Scientist: The target is a DUF3168 domain-containing protein from Hyphomicrobiales, possibly just one domain of it: MPSTETSIWLALRGQVESLVLDPIHAVSYPNEAFTPPTDDTGPMPYLVVTHLPNTTNRPFIGSDDEQQFQGILQIAVMSKPNQDSSVAVEYAGQVADHFATGLILKNGSARVRITKRADISQGFAQNGLWMTPVSIQYLSFN

The starting design is a 64-residue minibinder: SPPPLTPEEGKEILREQVRQYEAQGRPEAAQMVRQLIDQAETAPQAFRAILDAFDEMLRQQRQQ

Computed backbone of the complex, before any changes:
Amino acid sequence: MPSTETSIWLALRGQVESLVLDPIHAVSYPNEAFTPPTDDTGPMPYLVVTHLPNTTNRPFIGSDDEQQFQGILQIAVMSKPNQDSSVAVEYAGQVADHFATGLILKNGSARVRITKRADISQGFAQNGLWMTPVSIQYLSFN
Amino acid sequence: SPPPLTPEEGKEILREQVRQYEAQGRPEAAQMVRQLIDQAETAPQAFRAILDAFDEMLRQQRQQ
């Protein structure tokens, strides 16, 4: 029987797995082996998934909302360098659209609601690629 | 308005979260948070982005 945090993660992962970009972007998931894809011309685009599960015990927050689980799913769009920035922003926008405000994701008894339009950060160079983080806020109930 | 979390403040909050998940017997969640802490070293601008989203989330909670 999975824990609440596992069920929330599996709900979020299921939505990531249903995301289809053109061309297909390989996805790096937390704690899984991943080889960045390449082709004849060099690096190919991919996504990096990071998850910040919320803690109701954050030291700066009062206790009354302890029964709700809030967190952040980050999906970073990794793109070829030296392209017009609209290329990466377009994929980031499609990721944001895939996690539309009000969407409800389910796994077992976990319900995960996307609570606002994802924040698309300004891109930057990282390890010879262009990285554009998309930060998705959610709220979970059981 | 209060200043944004520094990367050092963010890492300490996350380390406390790891300790709490471990104490609760939730190693999968603890590991996800550890990987996020590692991001502060390997991809510091991506770490900044997630801290900004976290700060925004907390400010929204305070306005309730």

Where do they meet?

Colleague: Mainly on the target's strands. The binder's second and third helices cover target L52, I72, F124, M131 and P133, with hydrogen bonds to Q74 and its neighbours. The first helix and following loop reach target P53 and E5. All structures and binding outcomes here are predicted, not measured. Each variant is compared with the template, the best design so far, and mutation positions refer to the binder.

Scientist: What does A to N at position 53 do?

Colleague: Computed binding goes down. In the third helix, A53 rests against target I72, and its backbone hydrogen-bonds to target Q137. The variant has no reliable placement, but a polar amide plausibly suits the greasy I72 poorly.

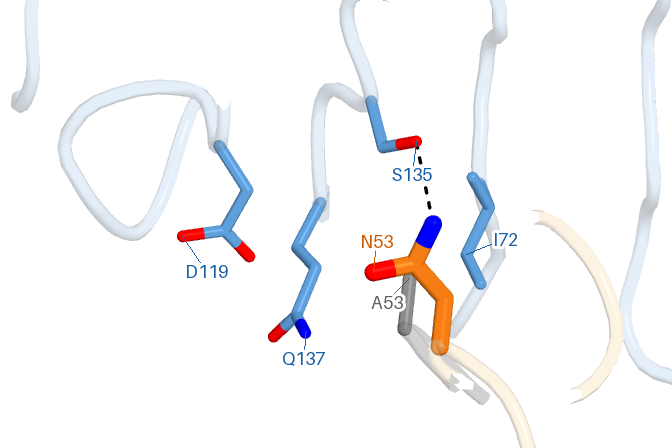
A to N at position 53 near target I72 and Q137, with the old side chain gray, the new one orange and target residues blue. Throughout, dashed lines are the polar contacts of just the one model drawn; a bond that most other predictions lack is treated as absent in the text.

Scientist: And E to Y at position 28 with L to Y at position 36?

Colleague: That is expected to reduce affinity sharply. Both are in the second helix, where E28 only grazes target T6 and L36 lies against target T50 and L52. The variant's pose is uncertain. A tyrosine may crowd the leucine's space, but either mutation could be responsible.

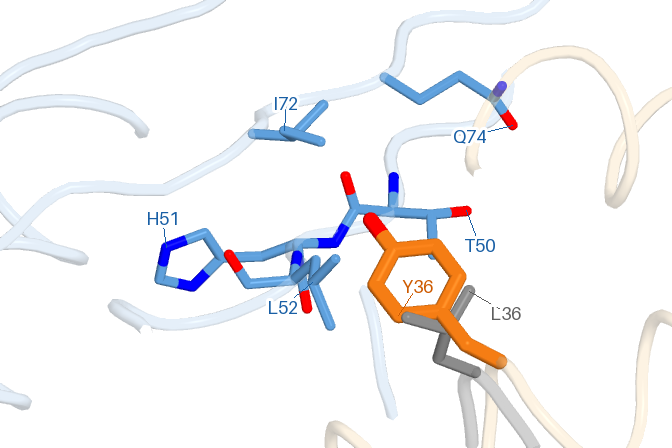
L to Y at position 36, with target T50, H51 and L52.

Scientist: What about A to V at position 46 and Q to W at position 64?

Colleague: Computed binding falls a long way, and the binder finds no dependable position. A46, in the third helix, touches target M131 and makes a backbone hydrogen bond to target Q74. The terminal Q64 has no lasting contact, so I suspect the valine, though this pair cannot establish that.

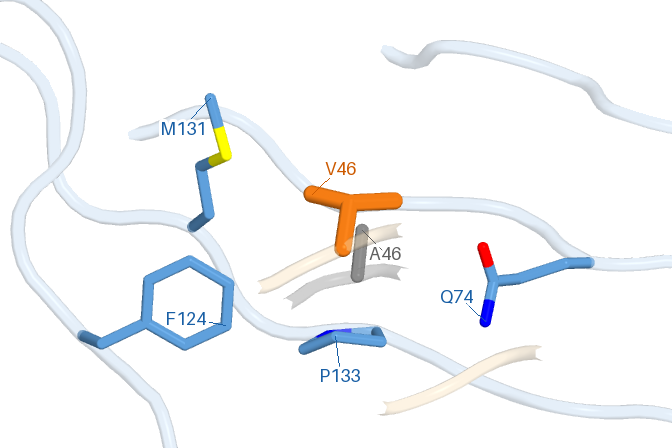
A to V at position 46, with target Q74, F124 and M131.

Scientist: M to R at position 32?

Colleague: Computed binding is about level. Like methionine, this second-helix arginine leans on target W9, and it adds a hydrogen bond to target H51. Elsewhere, binder A43 meets target M131, while binder E56 pairs with target K116 but nears the like-charged D119. These bring no net gain, so the template stays.

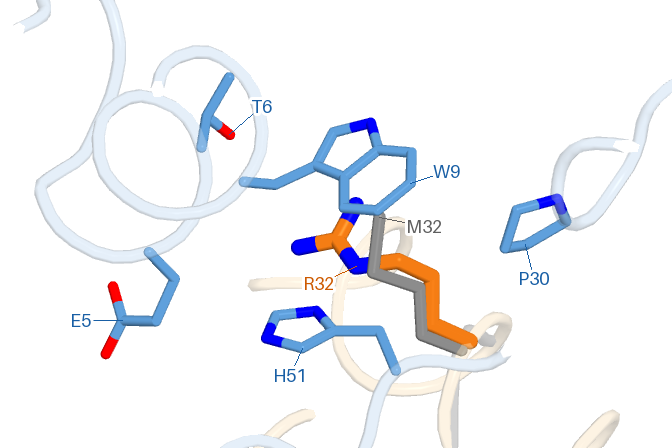
M to R at position 32, with target W9 and H51.

Scientist: What happens with A to V at position 46 alone?

Colleague: Computed binding drops steeply, with no trustworthy pose, so the valine does the damage without the tryptophan. With the backbone close enough to bond to target Q74, there is probably little room for a branched side chain beside target M131.

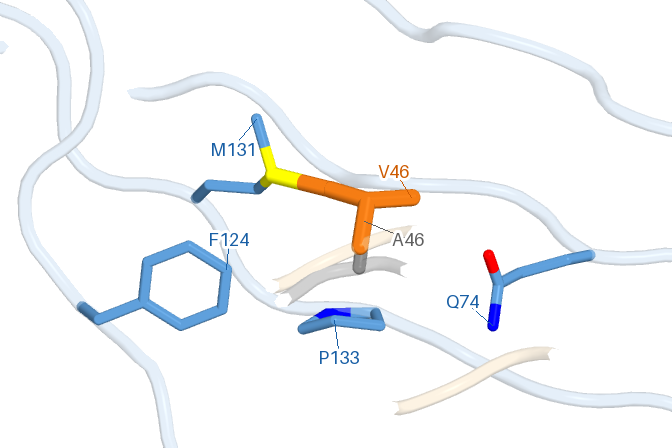
A to V at position 46, with target Q74, M131 and P133.

Scientist: I to L at position 13?

Colleague: Expected affinity hardly moves. Neither side chain at this first-helix position keeps in touch with the target. Binder Q17 loses its hydrogen bond to the backbone of target P53, apparently at little cost. The mutation is not kept.

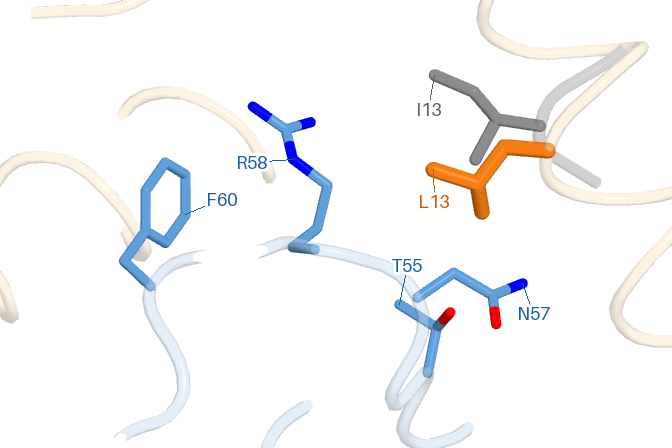
I to L at position 13, with target T55, N57, R58 and F60.

Scientist: How about Q to E at position 17 with A to T at position 43?

Colleague: Computed binding holds steady, and the template is unchanged. Position 17 trades that bond to target P53 for contact with target T55. In the loop before the third helix, T43 meets target Q126 more fully than alanine does. Binder E28 gains a hydrogen bond to target S3, and binder E56 again approaches target K116 and D119, but binder Q39 loses its bond to target Q74. The changes may cancel.

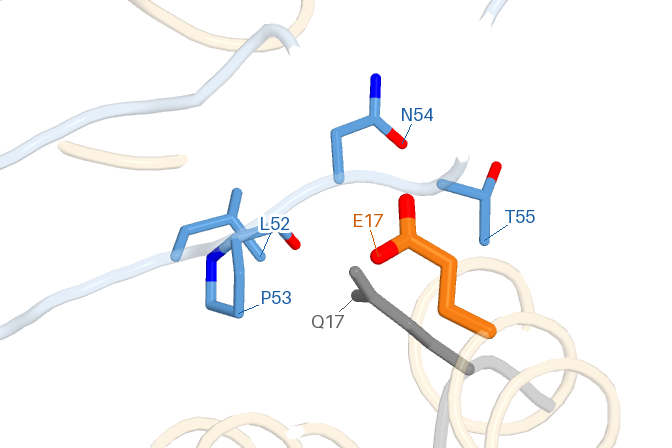
Q to E at position 17, with target P53, N54 and T55.

Scientist: A to L at position 46 plus F to E at position 54?

Colleague: The pair is expected to reduce affinity greatly, and the docking becomes uncertain. Leucine adds bulk beside target M131. Glutamate puts a charge where the third helix's F54 covers the hydrophobic target residues L52 and I72. Either could be costly.

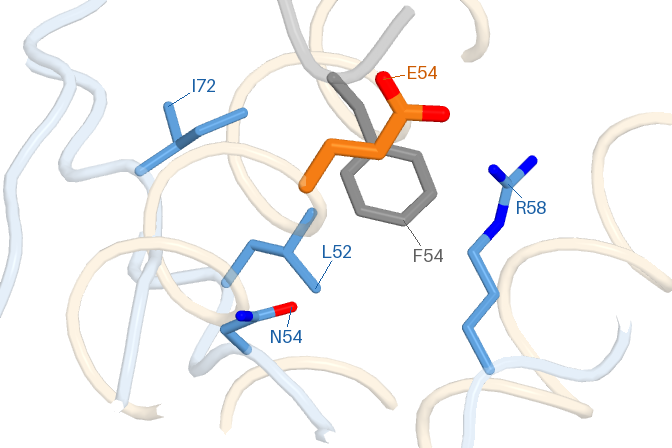
F to E at position 54 near target L52 and I72, with the variant laid onto the template's pose.

Scientist: And A to G at position 46?

Colleague: Computed binding goes down, though less than with valine, and no clear pose emerges. Glycine removes the methyl group that touches target M131 and tends to loosen helices. Alanine seems to be just the size this spot takes.

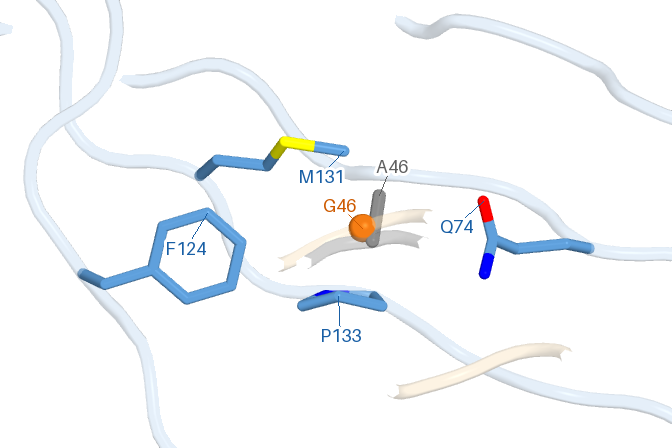
A to G at position 46, with target Q74 and M131.

Scientist: What does A to H at position 49 give?

Colleague: A large fall in computed binding. A49, one helical turn beyond A46, sits against target P133. The variant cannot be placed reliably, but a rigid ring may not fit where a methyl group already reaches the target.

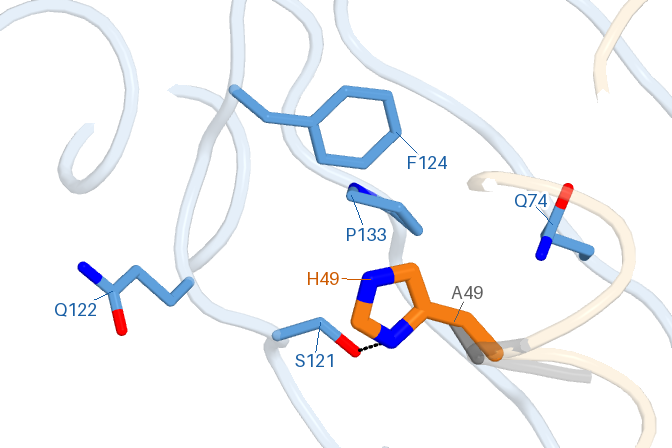
A to H at position 49, with target S121, F124 and P133.

Scientist: Q to L at position 39 together with A to P at position 49?

Colleague: Expected affinity is much the same. In the second helix, L39 cannot make glutamine's hydrogen bonds to target T50 and Q74, and only brushes them. P49 gives up target P133 and skims target S121 and S135. Binder I50 and F54 lose target I72, binder A53 swaps its bond to target Q137 for simple contact, and binder E56 gains a salt bridge to target K116. The contacts don't explain why so many losses are tolerated. Neither mutation is kept.

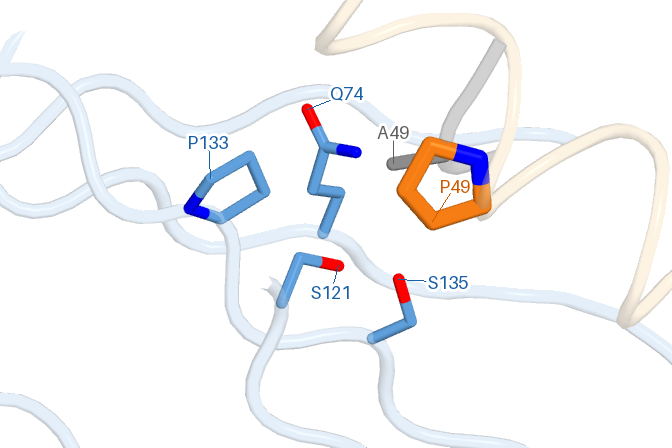
A to P at position 49, with target S121, P133 and S135.

Scientist: A to Y at position 49?

Colleague: It is expected to reduce affinity. Alanine's contact with target P133 gives way to an unresolved pose. Crowding is again plausible, although size cannot be everything, since the smaller histidine fares worse.

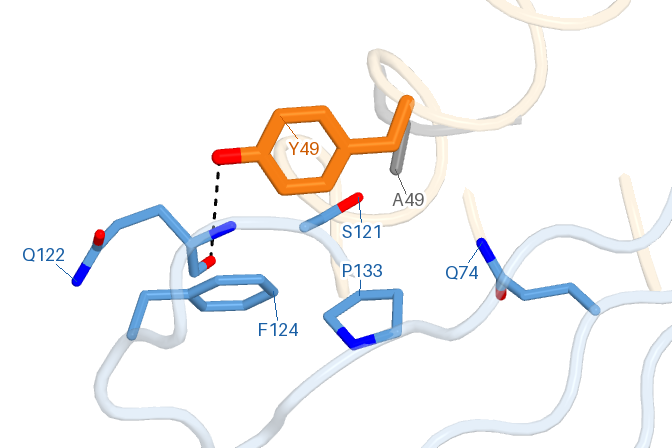
A to Y at position 49, with target S121, F124 and P133.

Scientist: And A to V at position 49 with E to M at position 56?

Colleague: Computed binding declines, and the placement is doubtful. Valine adds branching beside target P133, while methionine removes a third-helix charge that only just reaches target K116 and Q137. Their effects cannot be separated.

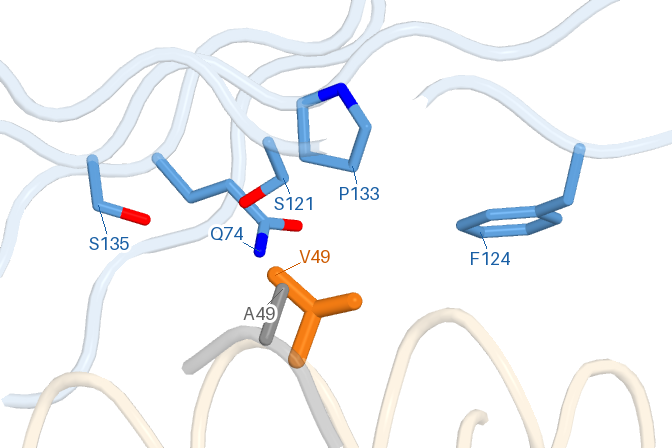
A to V at position 49, with target S121, P133 and S135.

Scientist: What about Q to W at position 45 and M to F at position 57?

Colleague: Computed binding goes far down, without a settled pose. Near opposite ends of the third helix, Q45 lies against target F124, and M57 against target Q70 and G71. Both flexible side chains become stiff rings, and either might keep the helix from lying flat.

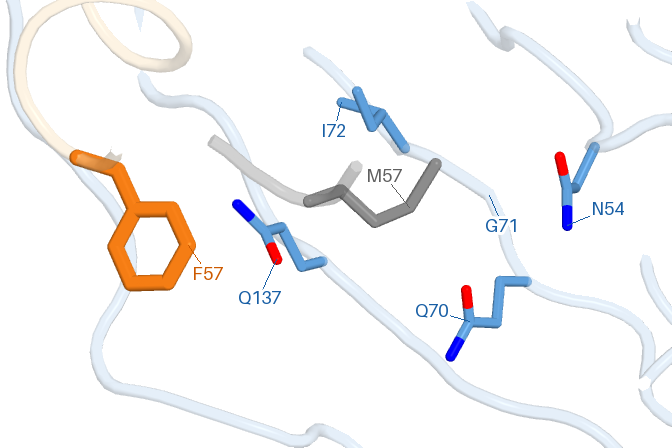
M to F at position 57 near target Q70, G71 and I72, with the variant laid onto the template's pose.

Scientist: A to Q at position 49?

Colleague: This is expected to reduce affinity, and the binding geometry is unclear. Even a flexible side chain fails to replace the methyl against target P133. Only compact proline, alongside another mutation, has held level here, which suggests space is limited.

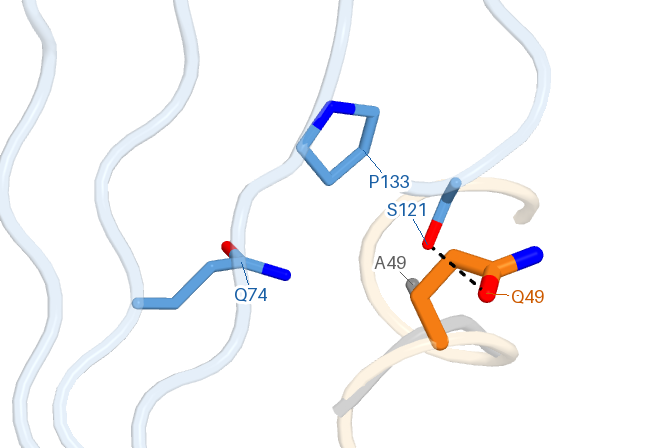
A to Q at position 49, with target Q74, S121 and P133.

Scientist: A to I at position 53?

Colleague: Computed binding goes up, and this becomes the template. Isoleucine keeps the contact with target I72 and presses against target Q137 in place of the backbone hydrogen bond. Binder L14, Y21 and A43 gain contacts with target L52, T55 and M131 respectively, while binder A49 loses target P133 and binder F54 loses target I72. Given asparagine's result, this spot appears to reward nonpolar bulk.

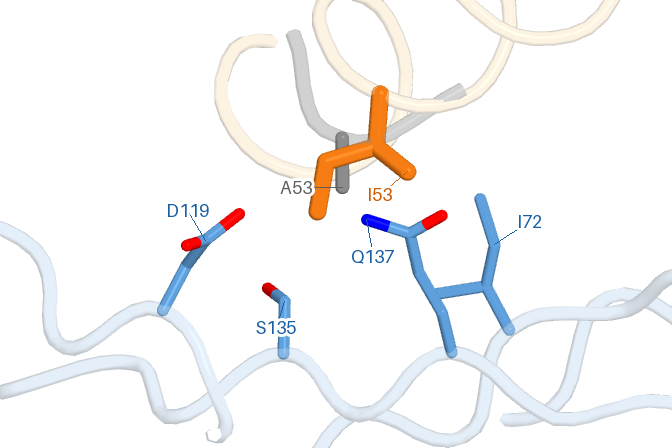
A to I at position 53, with target I72, D119, S135 and Q137.

Scientist: On that template, L to F at position 14 with A to I at position 46?

Colleague: Computed binding goes down heavily. In the first helix, F14 touches target L52 just as leucine does. I46 retains the contacts with target Q74 and M131 and adds F124, while binder A43 loses target M131. These contacts don't explain such a drop. The earlier results at position 46 cast suspicion on isoleucine, but it is not isolated here.

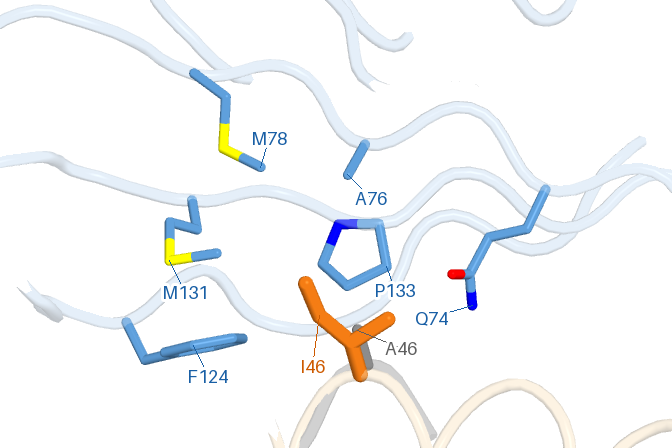
A to I at position 46, with target Q74, F124 and M131.

Scientist: M to R at position 32 combined with F to W at position 54?

Colleague: Together they are expected to enhance affinity, and both enter the template. R32 keeps methionine's contacts with target W9 and H51, adds P30 and hydrogen-bonds to H51. W54 still covers target L52, but also reaches target T55 and hydrogen-bonds to its backbone, which phenylalanine's ring cannot do. Binder Q17 bonds to the backbone of target N54 and binder M57 meets target T55, while binder L14 and Y21 lose their recently gained contacts. Arginine alone is neutral on the starting design, which hints at tryptophan, but the credit belongs to the pair.

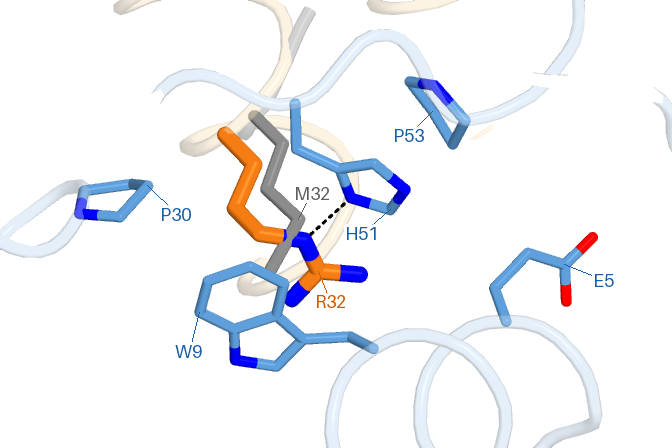
M to R at position 32, with target W9, P30 and H51.

Scientist: And R to D at position 26?

Colleague: Computed binding rises, so the mutation is kept. In the loop after the first helix, R26 touches target E5 and forms a salt bridge with it. D26 instead hydrogen-bonds to target S3 and sits near the like-charged E5, and binder R32 loses its bond to target H51. The new bond may help, but the contacts don't fully account for the gain, since the charges alone would suggest a loss.

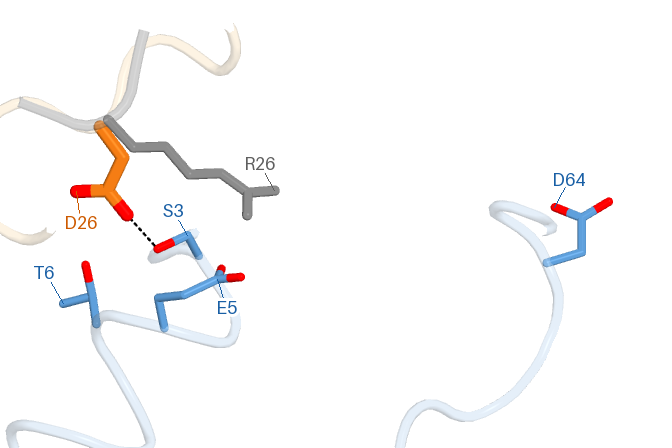
R to D at position 26, with target S3, E5 and T6.

Scientist: Which design comes out best overall?

Colleague: That last one, with R to D at position 26, M to R at position 32, A to I at position 53 and F to W at position 54. Its computed binding is far above the start's, and its interface is confidently modelled.

Its sequence is: SPPPLTPEEGKEILREQVRQYEAQGDPEAAQRVRQLIDQAETAPQAFRAILDIWDEMLRQQRQQ

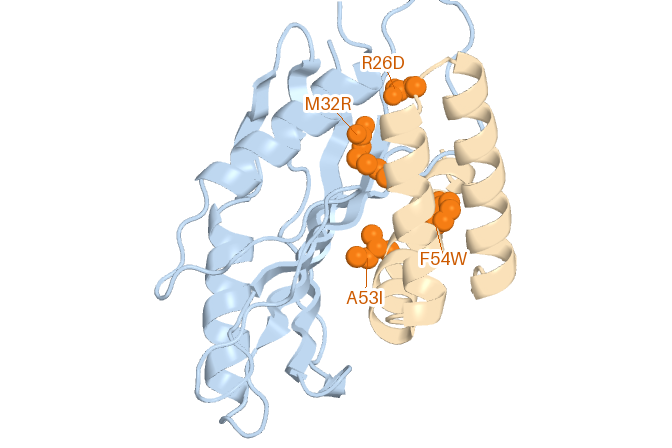
The final complex, with the target pale blue, the binder pale orange and side chains that differ from the start as orange spheres.

Scientist: So what does this target want from a binder?

Colleague: The predictions favor a third helix that is small at positions 46 and 49 and bulky and hydrophobic at 53 and 54. Alanine suits 46, against target M131 with its backbone bonded to target Q74, and it also suits 49. Isoleucine at 53 covers target I72 and Q137, and tryptophan at 54 spans target L52 and T55.

Around that core, they favor aspartate at 26 near target S3 and a long side chain at 32 against target W9. Binder L36, Q45 and M57 supply further packing, and aromatic replacements fare badly, though these appear only in paired mutations. Binder Q39 bonds to target T50 and Q74 but may be replaceable.

The predictions argue against glycine or added bulk at 46, long or aromatic side chains at 49, asparagine at 53 and, less certainly, a negative charge at 54.